Engineer: The target is the C-terminal domain of FliG, a bacterial flagellar motor switch protein.

Target sequence: MGSLDKTTESMILSSIDGIDPDVANEIRKLRFKFEDVQKIDDEGIRLILREVSSEDLLVALKTASDELKIKIFTNMSDRIANMLQEDLKLLGPTKISAVEKAQQKIVSICRHLEENGTIMIGQGEALV

Starting minibinder, 80 residues: SLYDIFRGPGDPEKARAVRRMHERVWRAALANADRDDLDPYFREYMRAFREYIEARQRGDLNPDLSELERAFRRFMRAAQ

Predicted structure:
Amino acid sequence: MGSLDKTTESMILSSIDGIDPDVANEIRKLRFKFEDVQKIDDEGIRLILREVSSEDLLVALKTASDELKIKIFTNMSDRIANMLQEDLKLLGPTKISAVEKAQQKIVSICRHLEENGTIMIGQGEALV
Amino acid sequence: SLYDIFRGPGDPEKARAVRRMHERVWRAALANADRDDLDPYFREYMRAFREYIEARQRGDLNPDLSELERAFRRFMRAAQ
């Protein structure tokens, strides 16, 4: 499970969904990585941003993909996006361990909000 | 870096105050995303913040905070 590619992992989780969706959801929660934040809906992103400190978000974004940055920026006003971009310019070189620590804080916030029903982390949600 | 400036040498009380101001501006700006009237106050704050950070990066361990504090108070009052 930990070293499987995303296509294989998705197929395994879909199979488990058909047998026991509670187990599949627990595996999705345990497998949730920082880059999976881009899969959360727009309302969920905005709720996460209310809980995350600006410093942790800045540091976490140092190694974030363009897709994740776009997801986060499109859920901000231009004012806040400009603040974050300016702060990123000022941030300078940052230790990888500090980036990973900030990313884990954000993942922990996401898991907490999912556990209390505030956001959805699942891939099995029907589109409407 | 911002992280190093807030935790590095210099007056730790001033550094903590700047961290708190910046976080409060972030929170207020998030809460008031639809308030375009805040843009001039926000720009003034960000200019003062940038000047503080750049002074710290050049080696000024304790830049004067008067302009940053004034810009912060003006933004926070406008955002109420």

Where is the site?

Analyst: It is mostly helical, spanning target Leu49 to Leu58 and Met76 to Ala98. Hydrophobic Ile80, Met83 and Leu84 lie among charged Glu55, Arg79, Glu86 and Asp87. All structures and outcomes here are computed, not measured.

Engineer: Each step substitutes a binder residue in the incumbent, the best design so far. What does Met46Glu do, in helix 3?

Analyst: It is predicted to be harmless, with no real gain. Methionine touches target Met83 and Glu86; glutamate keeps only Met83. The contacts don't explain why an acid is tolerated near other acids.

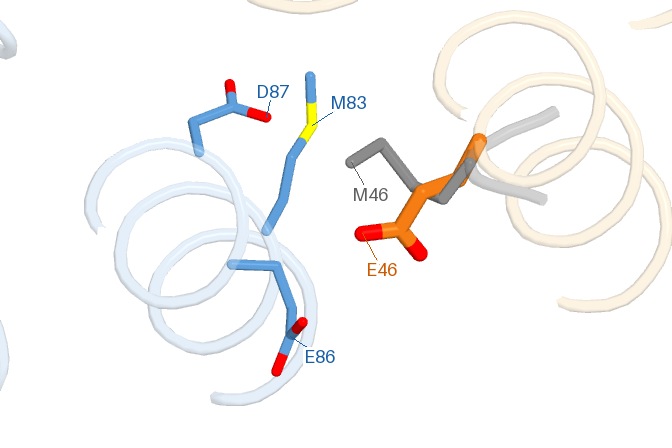
Met46Glu near target Met83, Glu86 and Asp87, with the old side chain gray, the new one orange and target residues blue. Here and below, any dashes link polar atoms that lie close in one sampled model; the text goes by what most predictions agree on, which may be fewer bonds.

Engineer: And His22Gln, in helix 2?

Analyst: That is predicted to be harmful. Histidine rests against target Met83 and hydrogen-bonds to Asp87. The variant has no reliable placement, so a need for the ring is only an inference.

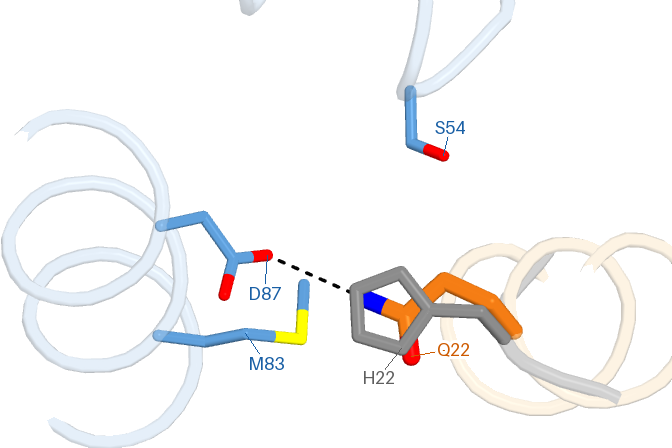
His22Gln with target Ser54, Met83 and Asp87.

Engineer: What about neighboring Glu23Gln?

Analyst: The prediction is very harmful. Glutamate touches target Ser53 and hydrogen-bonds to Ser54's backbone and side chain. An amide could do likewise, yet the variant's position is uncertain, leaving the loss unexplained.

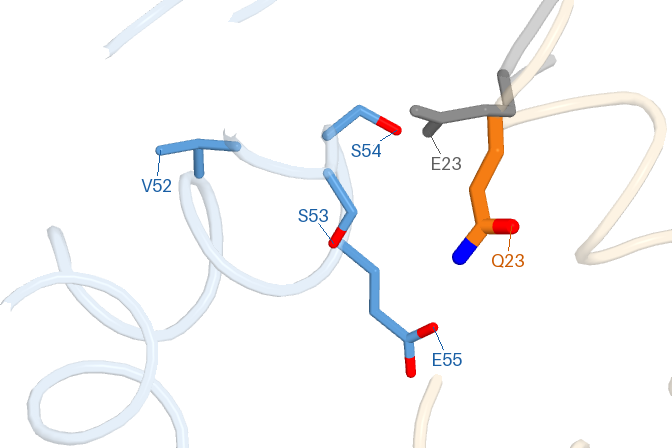
Glu23Gln with target Val52, Ser53, Ser54 and Glu55.

Engineer: How does Trp26Tyr fare?

Analyst: It is predicted to be helpful and becomes the incumbent. Tryptophan, in helix 2, contacts target Ser54, Leu57, Met76, Ile80, Met83 and Leu84. Tyrosine gives up Leu57 and Met76, but the smaller ring may sit more comfortably in this largely hydrophobic patch.

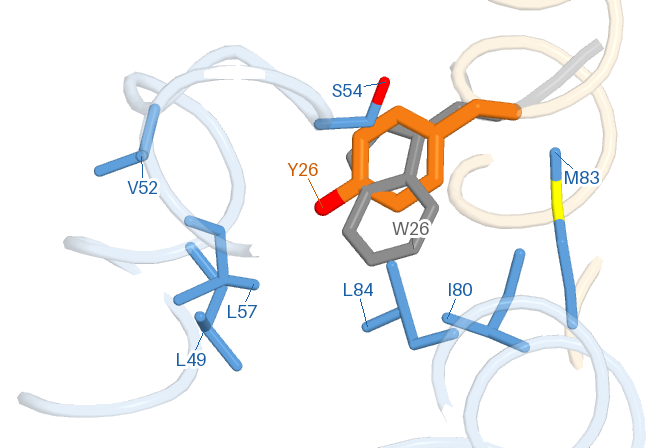
Trp26Tyr with target Ser54, Leu57, Ile80, Met83 and Leu84.

Engineer: Arg50Leu, in helix 3?

Analyst: This one is predicted to be very harmful, with no dependable binding arrangement. Leucine cannot form arginine's salt bridge to target Glu86, which probably accounts for it.

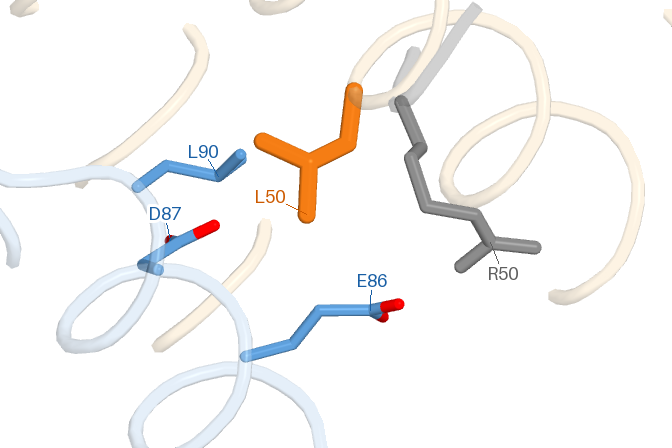
Arg50Leu laid onto the earlier design's pose, with target Glu86, Asp87 and Leu90.

Engineer: What happens with Ala33Met, in the loop after helix 2?

Analyst: It too is predicted to be very harmful. Alanine only grazes target Ser77 and Arg79, and the variant cannot be placed with confidence. The contacts offer no clear cause.

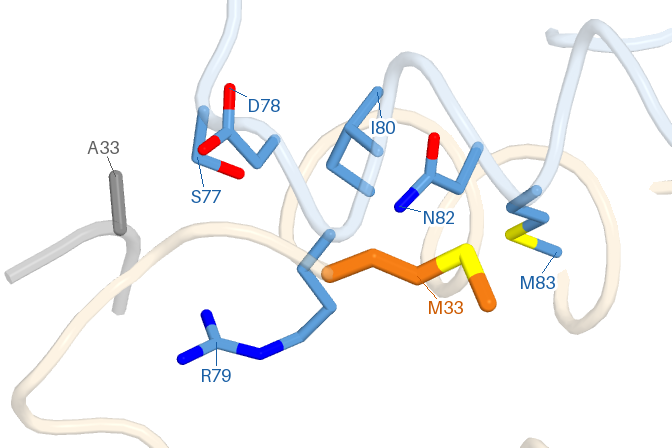
Ala33Met laid onto the earlier design's pose, with target Ser77, Asp78, Arg79 and Ile80.

Engineer: And Tyr26Gln?

Analyst: A very harmful substitution, by prediction. Tyrosine lies against target Ser54, Ile80, Met83 and Leu84, whereas glutamine yields no trustworthy complex. The patch apparently needs a broad aromatic face.

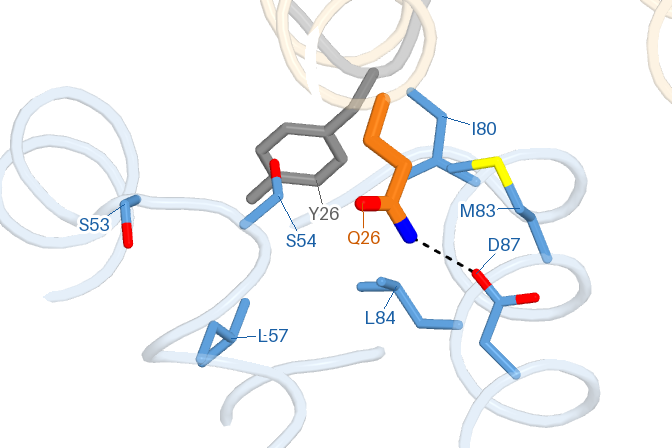
Tyr26Gln with target Ser54, Leu57, Ile80, Met83 and Leu84.

Engineer: What does Phe42Tyr do, in helix 3?

Analyst: It is predicted to be harmful. Both rings touch target Arg79 and Met83, and tyrosine adds a hydrogen bond to Met83's backbone. Perhaps that bond doesn't repay stripping water from the hydroxyl.

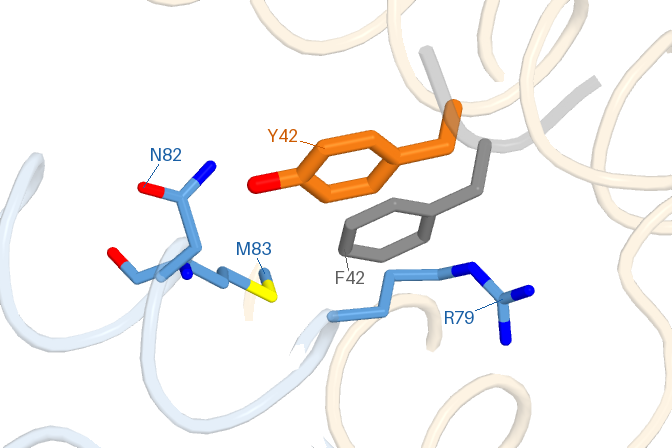
Phe42Tyr with target Arg79, Asn82 and Met83.

Engineer: What about Met46Arg?

Analyst: That is predicted to be very helpful, making a new incumbent. Methionine now touches only target Met83. Arginine keeps that contact and forms salt bridges to Glu86 and Asp87, the likely source of the gain. Binder Tyr3 also shifts from target Glu55 toward Thr94 and Ala98.

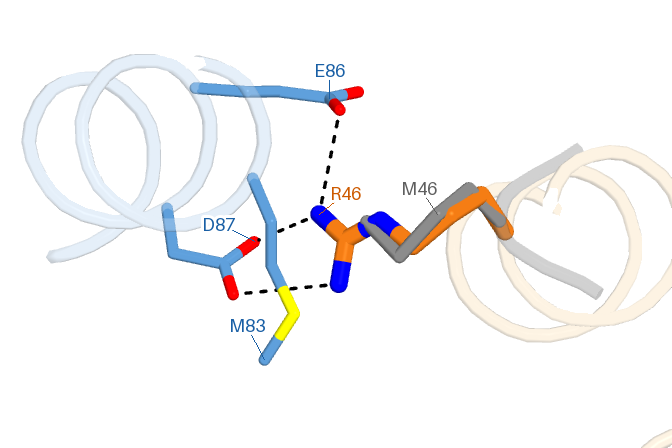
Met46Arg with target Met83, Glu86 and Asp87.

Engineer: And Ala33Lys?

Analyst: The prediction is harmless but no better, so alanine stays. Lysine, like alanine, only brushes target Ser77 and Arg79. Length alone therefore seems not to be methionine's problem; a charged tip may be more at ease in water.

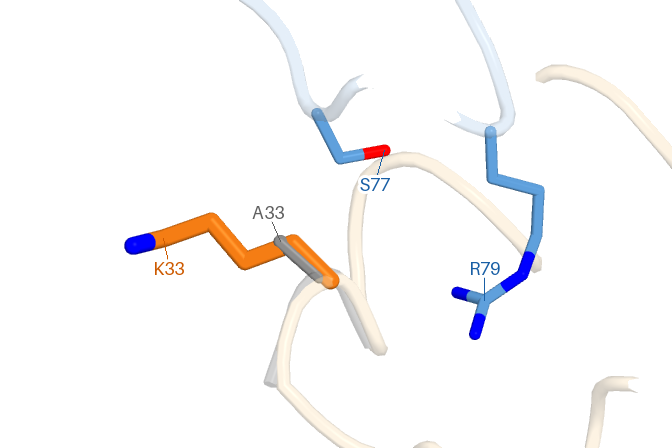
Ala33Lys with target Ser77 and Arg79.

Engineer: How does Arg46Lys compare?

Analyst: It is predicted to be very harmful. Lysine retains target Met83 and Glu86 but loses the Asp87 bridge, while binder Tyr3 loses Leu91, Thr94 and Ala98. Arginine's broad guanidinium group can presumably span both acids where a single amine cannot.

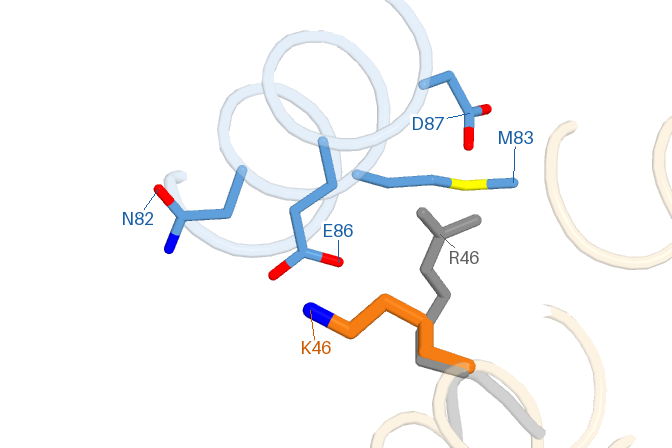
Arg46Lys with target Met83, Glu86 and Asp87.

Engineer: Ala29Tyr, in helix 2?

Analyst: Very harmful is the prediction here too. Alanine sits against target Ile80; tyrosine keeps that and also touches and hydrogen-bonds to Arg79. However, binder Arg35 loses its backbone bond to Arg79, and binder Arg19 its bridge to Glu55. The bulk may unsettle the fit.

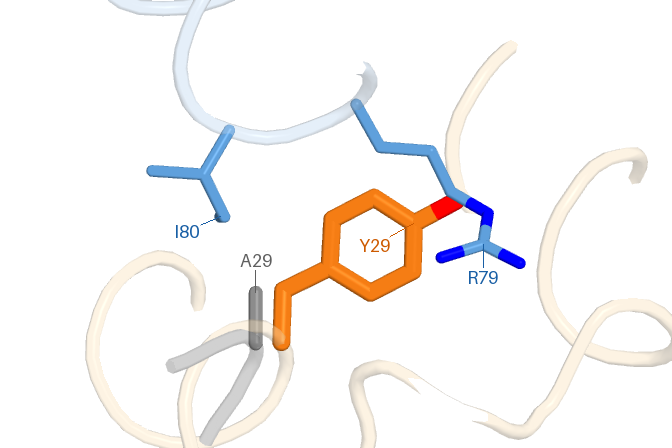
Ala29Tyr with target Arg79 and Ile80.

Engineer: What about Leu2Ile, in helix 1?

Analyst: It is predicted to be harmless, though not adopted. Leucine contacts target Asp87, Leu90 and Leu91, with a backbone hydrogen bond to Leu90. Isoleucine only skims Leu91, but binder Ile5 and Ile53 pick up Leu91 and Leu90 respectively, possibly compensating.

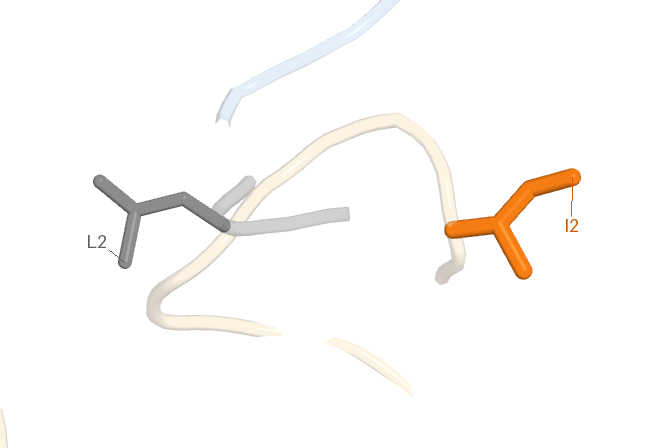
Leu2Ile with the old binder laid onto the new pose and no target residue close enough to draw.

Engineer: And Arg46Tyr?

Analyst: This substitution is predicted to be very harmful. Tyrosine touches target Met83, Glu86 and Asp87, and hydrogen-bonds to Asp87, but the salt bridges are gone. Neutral bonds seem a poor replacement for arginine's charge pairing.

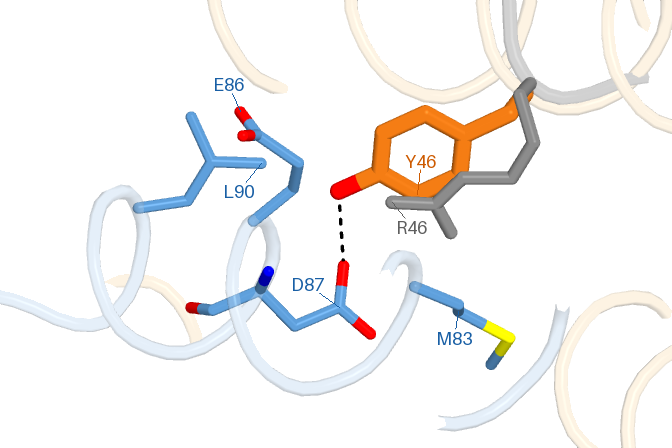
Arg46Tyr with target Met83, Glu86, Asp87 and Leu90.

Engineer: What does Glu23Gln do in the present incumbent?

Analyst: Now it is predicted to be helpful, and it is carried forward. Glutamine preserves the contacts with target Ser53 and Ser54, and binder Tyr26 gains contact with Leu84. The same substitution is very harmful in the starting design, so its effect depends on Tyr26, Arg46 or both. Its own contacts don't explain the reversal.

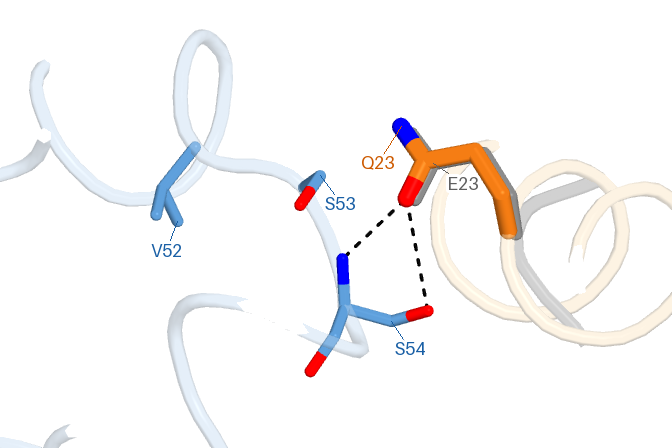
Glu23Gln with target Val52, Ser53 and Ser54.

Engineer: Leu2Val?

Analyst: It comes out as harmless in the predictions, and the incumbent stands. Of leucine's partners, valine retains only target Leu91, while binder Phe6 gains Leu58 and Leu91. Nearby hydrophobic residues again appear to fill in.

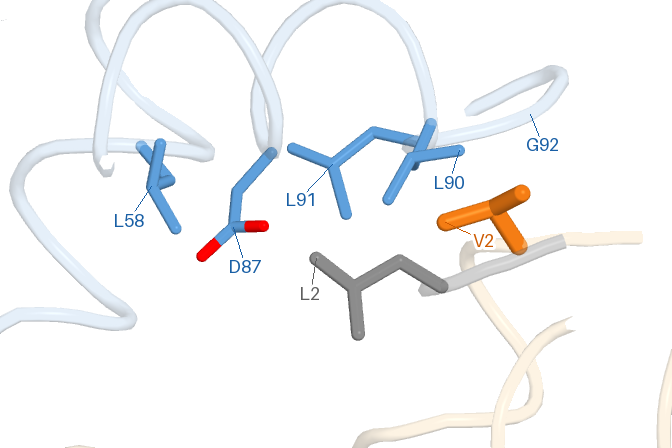
Leu2Val with target Leu58, Asp87, Leu90 and Leu91.

Engineer: How about Phe42Val?

Analyst: That is predicted to be very harmful. Valine still reaches target Arg79 and Met83, but probably covers less of them than the ring does. Binder Leu2 and Tyr3 also lose their backbone bonds to target Leu90 and Leu91.

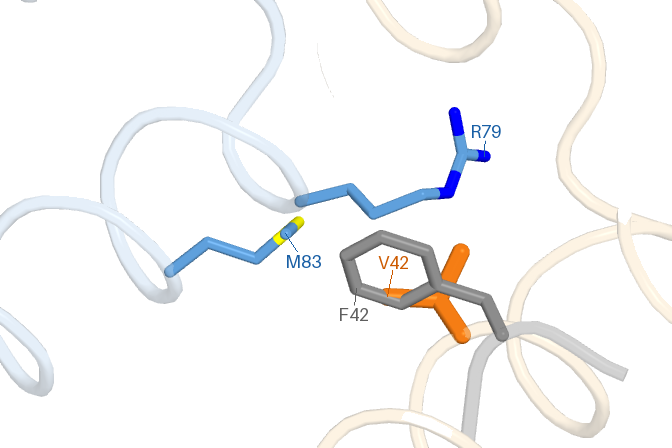
Phe42Val with target Arg79 and Met83.

Engineer: And Val25Leu, in helix 2?

Analyst: It is predicted to be harmless, without displacing the incumbent. Either side chain makes only glancing contact with target Met83, so the extra carbon seems to matter little.

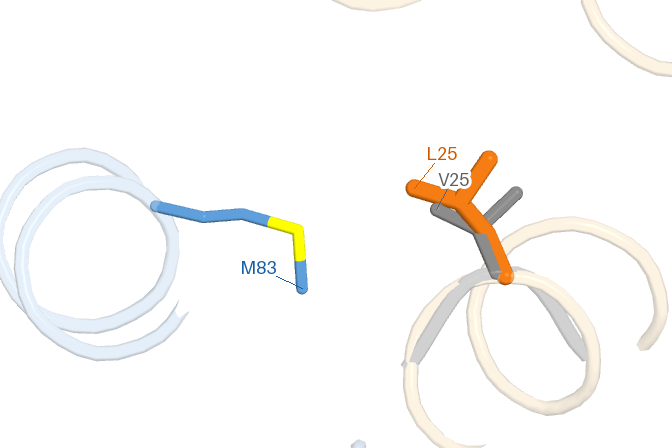
Val25Leu with target Met83.

Engineer: Which design is best overall?

Analyst: Glu23Gln + Trp26Tyr + Met46Arg is predicted to be far better than the start, with a confidently modelled interface.

Final sequence: SLYDIFRGPGDPEKARAVRRMHQRVYRAALANADRDDLDPYFREYRRAFREYIEARQRGDLNPDLSELERAFRRFMRAAQ

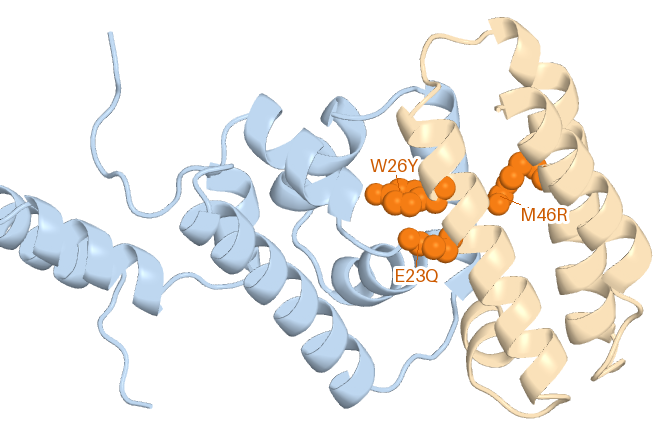
The final complex, with the target pale blue, the binder pale orange and side chains differing from the start as orange spheres.

Engineer: What does this target want from a binder?

Analyst: The predictions favor an aromatic residue at binder position 26, preferably tyrosine, against target Leu57, Ile80 and Leu84; in the final model it also hydrogen-bonds to Leu49's backbone. They favor Arg46 bridging target Glu86 and Asp87, Arg50 pairing with Glu86, and His22 bonding to Asp87. Phenylalanine suits position 42, over target Arg79 and Met83, and small alanine suits 29, beside Ile80. Glutamine at 23, bonding to target Ser54, is favored in the design already carrying Tyr26 and Arg46.

Binder positions 2 and 25 tolerate the aliphatic swaps tried. The predictions argue against glutamine at 22 or 26, tyrosine at 29, methionine at 33, tyrosine or valine at 42, and replacing either Arg46 or Arg50, even when a substitute offers a new hydrogen bond.